Client: The target is Bursicon-beta from Littorinimorpha: MVMTLTLTLTFTLTLHSAGAQGNDNCQLIPVRENIIKETTVLHLNRQVQASCSAEVNLHKCEGQCESKVIPSVRHARGFRRDCRCCKEGTIRTRTVPLTRCFHNGELLVGVMDMAEVSDLESCSCVSCMN

The starting binder is: NEVKEYKKGDNRIYKIPIDEEYAILLVFDEDTKELYPYNVDADLDVDDIDPGELGQPQFMENIDEVEELVEMVAEAFQ

Predicted structure:
Amino acid sequence: MVMTLTLTLTFTLTLHSAGAQGNDNCQLIPVRENIIKETTVLHLNRQVQASCSAEVNLHKCEGQCESKVIPSVRHARGFRRDCRCCKEGTIRTRTVPLTRCFHNGELLVGVMDMAEVSDLESCSCVSCMN
Amino acid sequence: NEVKEYKKGDNRIYKIPIDEEYAILLVFDEDTKELYPYNVDADLDVDDIDPGELGQPQFMENIDEVEELVEMVAEAFQ
Repeated sequence: MVMTLTLTLTFTLTLHSAGAQGNDNCQLIPVRENIIKETTVLHLNRQVQASCSAEVNLHKCEGQCESKVIPSVRHARGFRRDCRCCKEGTIRTRTVPLTRCFHNGELLVGVMDMAEVSDLESCSCVSCMN
Repeated sequence: NEVKEYKKGDNRIYKIPIDEEYAILLVFDEDTKELYPYNVDADLDVDDIDPGELGQPQFMENIDEVEELVEMVAEAFQ
């Protein structure tokens, strides 16, 4: 009896959330990314080719946006469609250290490079055509 | 990973120990906002060097928050 009631309540809330309201759910989510750069580094006073990498904490945009289909006599098949997608809002350029540099499969101890990455500061629902 | 900071002219210099043999030297030019990374001996005496004698690595421009970057490098070698 109690388990049936909880299941019914959960199902009802899920349906209400899934389609009822115009609440956008487009969120800035932390993510750990591996950044890799093919570059030239200074090793033993010589310039050598290396693959430098690091894992960094960045962000992604994830979620859902309200889309609408509205009756309209001015559109083909009688509907106007407003599609909105969860996309980047503002971005921040960050400098990140690349602390694992390999030359011919060998780790170059104490050799590093740096990279500029674009990280997300905000997310918003915008037209999918944009 | 104890980071040591030095000042030489327009340069702020951070020595980041890696192991008994090596350290990373981050040379930040406060005037140009450029950051130069070097691999150096762990026992390097920063007061006795001229950074220009260490060679020409890849460097980064427009560094606004050098202390944050120094902390990231130090953390990566813990």

Consultant: All structures and binding outcomes here are computed predictions, not assay measurements.

Client: Do the binder changes L35M, P57F and A76S together raise affinity?

Consultant: No, predicted affinity falls sharply. In the starting binder, L35 rests against target M114, loop residue P57 against target L42, and helix residue A76 against target T99. The mutant cannot be placed reliably, so no single change can be blamed. The start remains the parent sequence.

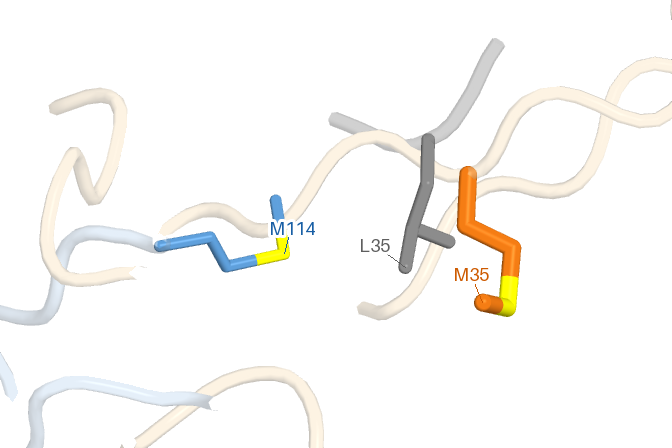
L35M near target M114, laid onto the parent's pose, with the old side chain gray, the new one orange and target residues blue. These views use one predicted model apiece and draw its polar contacts as dashes; the text goes by what most predictions agree on, which may be fewer bonds.

Client: Claim: the D64E, E65Q mutant and the parent sequence bind about equally. True or false?

Consultant: False; the mutant is predicted to bind better. Neither loop position holds a contact before or after, so the effect looks indirect. Binder Q58 gains hydrogen bonds to the backbone of target G110 and M112, while binder I18, L35 and P37 lose some packing. This mutant becomes the parent sequence.

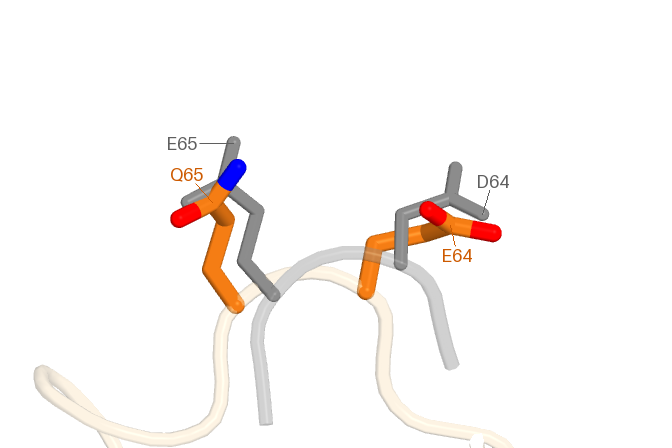
D64E and E65Q, with no target residue near enough to show.

Client: What happens to binding with Q56L, Q58Y and I63Y?

Consultant: Predicted binding gets much weaker. Among these binder loop residues, Q56 lies against target L42, I63 meets target T95, and Q58 makes those backbone hydrogen bonds. No dependable pose emerges for the mutant. Bulky tyrosines may fit poorly here, but the changes cannot be separated.

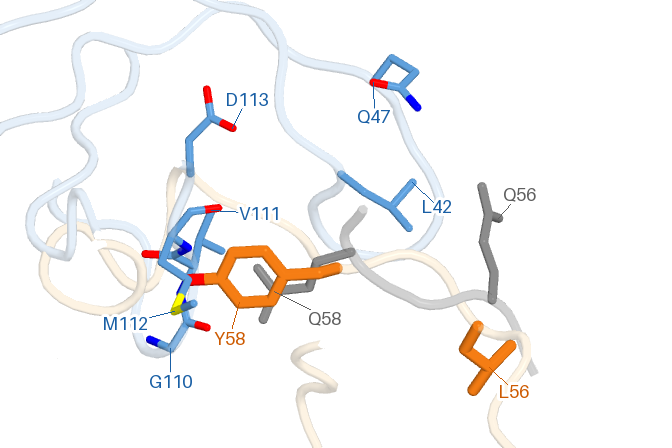
Q58Y and Q56L laid onto the parent's pose, with target L42, Q47 and G110 to D113.

Client: Is D19N with I24T and L69F a gain-of-affinity combination?

Consultant: Yes, computed affinity improves. On the binder's helix, L69 touches target P97 and M114; the larger F69 also reaches T95, V96 and M112, plausibly covering this mostly nonpolar patch better. The pose shifts, and binder strand residue T24 hydrogen-bonds to the backbone of target G110, where isoleucine only makes contact. Binder position 19 still just grazes target V109. Credit belongs to the set, and all three enter the parent sequence.

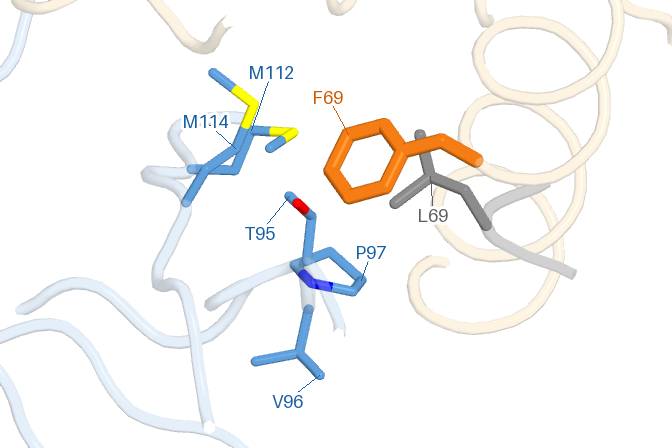
L69F with target T95, V96, P97, M112 and M114.

Client: Claim: N39M, L54F and Q58N leave binding about equal. True or false?

Consultant: False; modelled binding is worse. Binder strand residue N39 hydrogen-bonds to target H43 and the backbone of L44 and V109, whereas methionine only leans on target G110. Shortening binder Q58 loses its hydrogen bond to target E116, and binder position 54 stays marginal. The lost polar contacts are a likely cause.

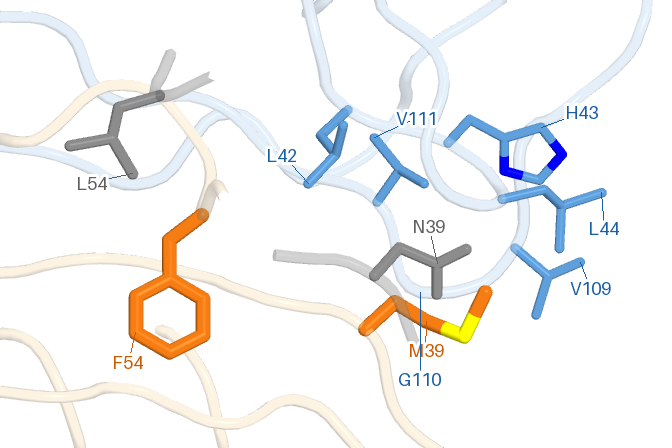
N39M and L54F with target L42 to L44 and V109 to V111.

Client: What happens if we go with L54F and F69W?

Consultant: Binding is expected to weaken greatly, and there is no trustworthy pose. Tryptophan may be too large for the patch around target P97 that binder F69 occupies, though the bulkier loop residue at 54 could contribute.

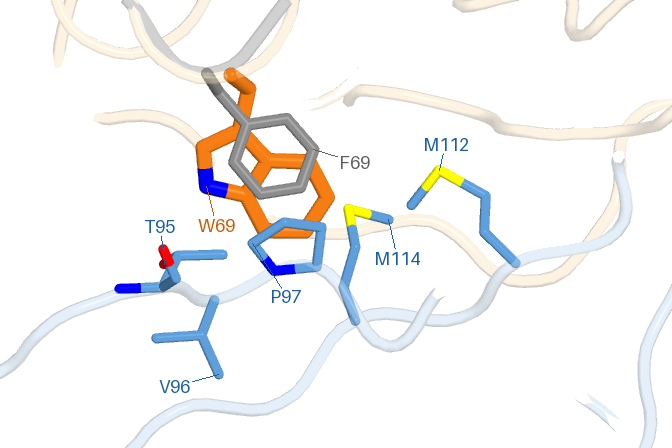
F69W laid onto the parent's pose, with target T95 to P97, M112 and M114.

Client: Do T24I and F69L increase affinity?

Consultant: No, they greatly reduce predicted affinity. I24 loses the hydrogen bond to target G110, and L69 falls short of target V96 and M112. The binder shifts, and its N39 loses the bond to target H43. This undoes two earlier changes while keeping N19, so that gain appears to depend on T24, F69 or both.

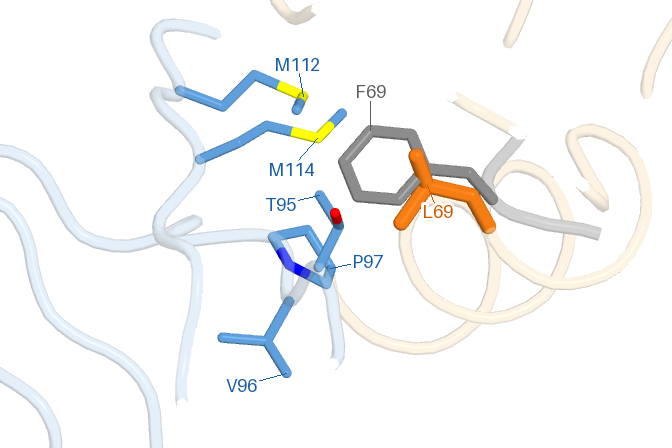
F69L with target T95 to P97, M112 and M114.

Client: Claim: the D41E, Q58R mutant binds about as well as the parent sequence. True or false?

Consultant: True, the predictions are about equal. Binder position 41 skims target L44 either way. R58 trades the hydrogen bond to target E116 for one to the backbone of target M114, and sits near the like charge of target K37. These effects may cancel. The parent sequence stays.

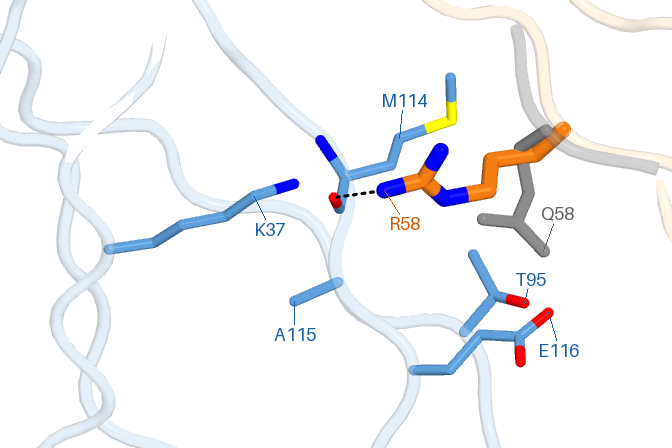
Q58R with target K37, T95 and M114 to E116.

Client: What happens to binding with I18E, F69A and F77Q?

Consultant: It is predicted to get far weaker. In the parent sequence, I18 meets target G110, F69 covers the patch around target P97, and helix residue F77 lies on target T99, G110 and M112. The mutant finds no reliable placement, probably because so much hydrophobic surface disappears at once.

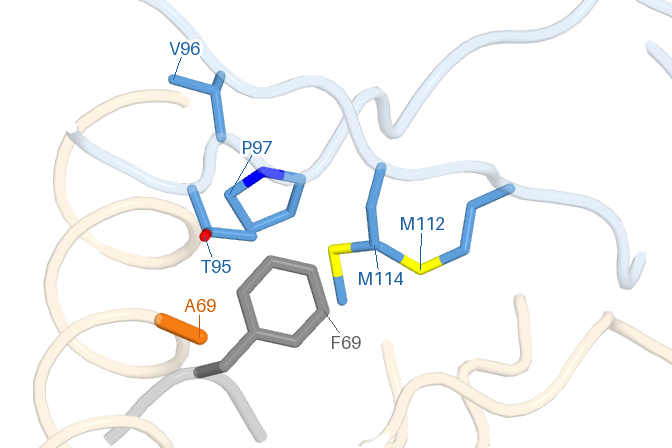
F69A with target T95 to P97, M112 and M114.

Client: Is F69W with F77L a gain-of-affinity pair?

Consultant: No, computed affinity drops steeply, again without a credible pose. Both mutants containing W69 fare badly, suggesting a size limit, but neither isolates it. Losing the aromatic ring beside target T99 may also matter.

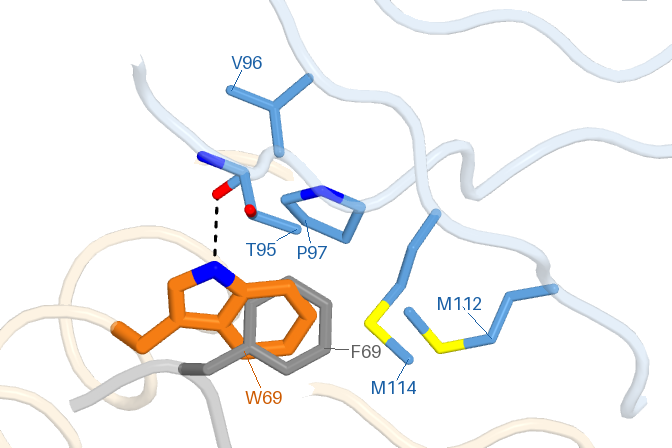
F69W with target T95 to P97, M112 and M114.

Client: Claim: the L26I, L35M, D41E mutant matches the parent sequence. True or false?

Consultant: True, predicted binding is about the same. These strand changes preserve their chemistry: I26 still rests on target M112, M35 only brushes target T95 and M114, and E41 remains at the fringe of target L44. None is carried forward.

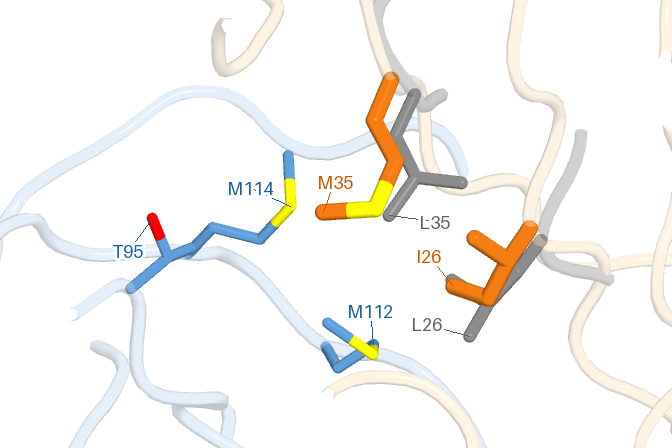
L26I and L35M with target T95, M112 and M114.

Client: What happens if we go with Y38I and M72G?

Consultant: Modelled binding gets weaker. Binder strand residue Y38 lies against target L42, and helix residue M72 against target P97; neither replacement keeps a stable contact. That lost packing probably hurts, and glycine can also destabilize a helix.

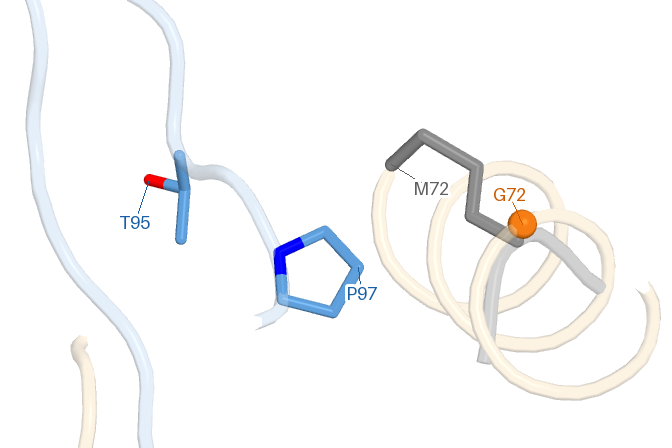
M72G with target T95 and P97.

Client: Do L35H and L54T raise affinity?

Consultant: No, predicted affinity is far lower, with no convincing pose. Binder L35 hardly reaches target M114, and L54 only grazes target L42 and Q47, so the contacts do not explain this. More polar residues might disturb the binder's own packing.

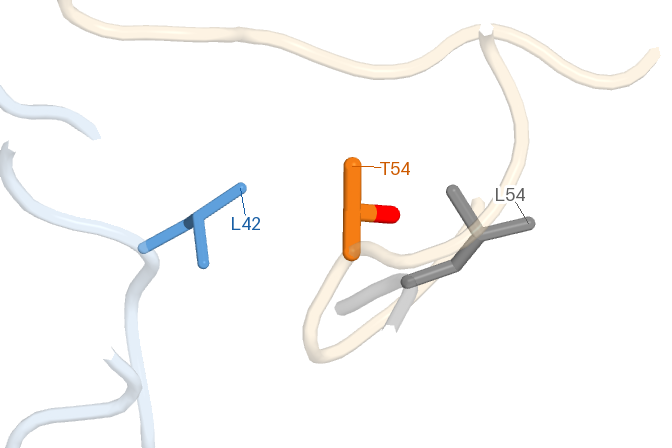
L54T with target L42.

Client: Claim: the N39Q, E67D mutant and the parent sequence bind about equally. True or false?

Consultant: False; the mutant is expected to bind better. Q39 keeps an amide on a longer side chain, and still hydrogen-bonds to target H43 and the backbone of L44 and V109. Binder helix position 67 makes no lasting contact either way. As the pose shifts, binder Q56 and Q58 engage target L42, while binder T24 loses its bond to target G110. The extra reach may help, though N39Q is not isolated. Both changes join the parent sequence.

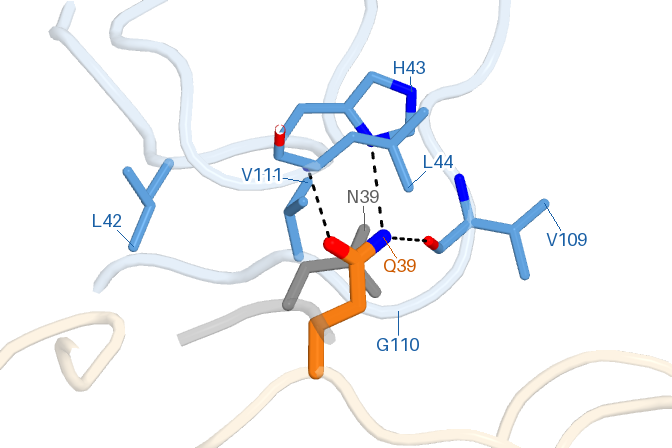
N39Q with target L42 to L44 and V109 to V111.

Client: What happens to binding with Y36I, Q56S and M72E?

Consultant: Computed binding gets much weaker. Binder M72 lies against target V56, V96 and P97, and glutamate keeps none of these contacts, plausibly because a charge suits that nonpolar surface poorly. S56 lets go of target L42, and the pose shifts. Binder strand position 36 has no steady contact either way, but could affect the fold.

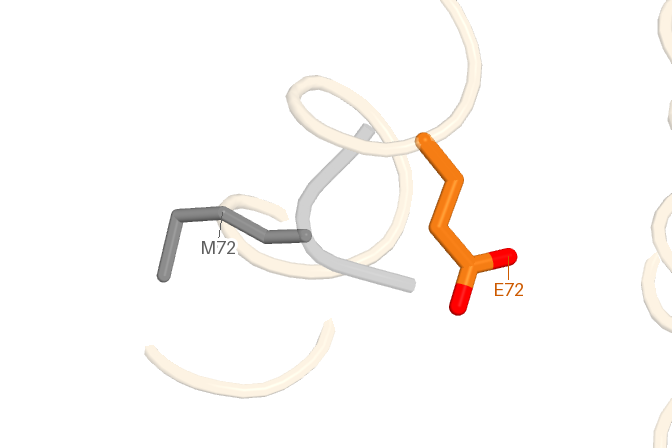
M72E, with the old binder laid onto the new pose and no target residue near enough to show.

Client: Is Q56S with Q58S a gain-of-affinity pair?

Consultant: No, it reduces predicted affinity. Both binder glutamines touch target L42, and Q58 hydrogen-bonds to the backbone of target L42 and M112. The serines only skim the surface, apparently too short to replace them.

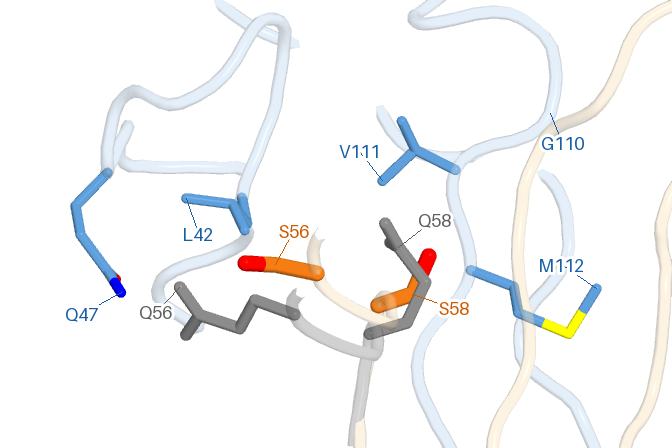
Q58S and Q56S with target L42, Q47 and G110 to M112.

Client: Which design is best overall?

Consultant: The one carrying D19N, I24T, N39Q, D64E, E65Q, E67D and L69F. It has a confidently modelled interface and is predicted to bind far better than the start: NEVKEYKKGDNRIYKIPINEEYATLLVFDEDTKELYPYQVDADLDVDDIDPGELGQPQFMENIEQVDEFVEMVAEAFQ

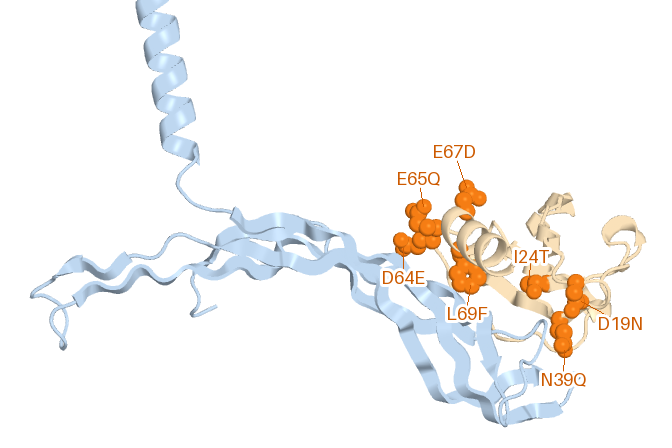
The final complex, with the target pale blue, the binder pale orange and side chains that differ from the start as orange spheres.

Client: What does this target want from a binder?

Consultant: The predictions favor a hydrophobic helix face, made of binder F69, M72, V73, A76 and F77, against target T95, V96, P97, T99 and M112. Beside it, binder E68 forms salt bridges with target R92 and R94. Binder T24, P37 and F59 gather around target M112, and binder Y22 covers target L44 and V109.

They also favor polar side chains with enough reach for hydrogen bonds: an amide at binder 39 for target H43 and the nearby backbone, and glutamine at binder 58, where arginine appears tolerated in an earlier parent sequence.

Because the changes come in groups, the cautions are inferences. The predictions favor avoiding a larger or smaller residue than phenylalanine at binder 69, glycine or a negative charge at 72, short or aromatic residues at 58, and polar replacements for I18, L35, L54 and F77.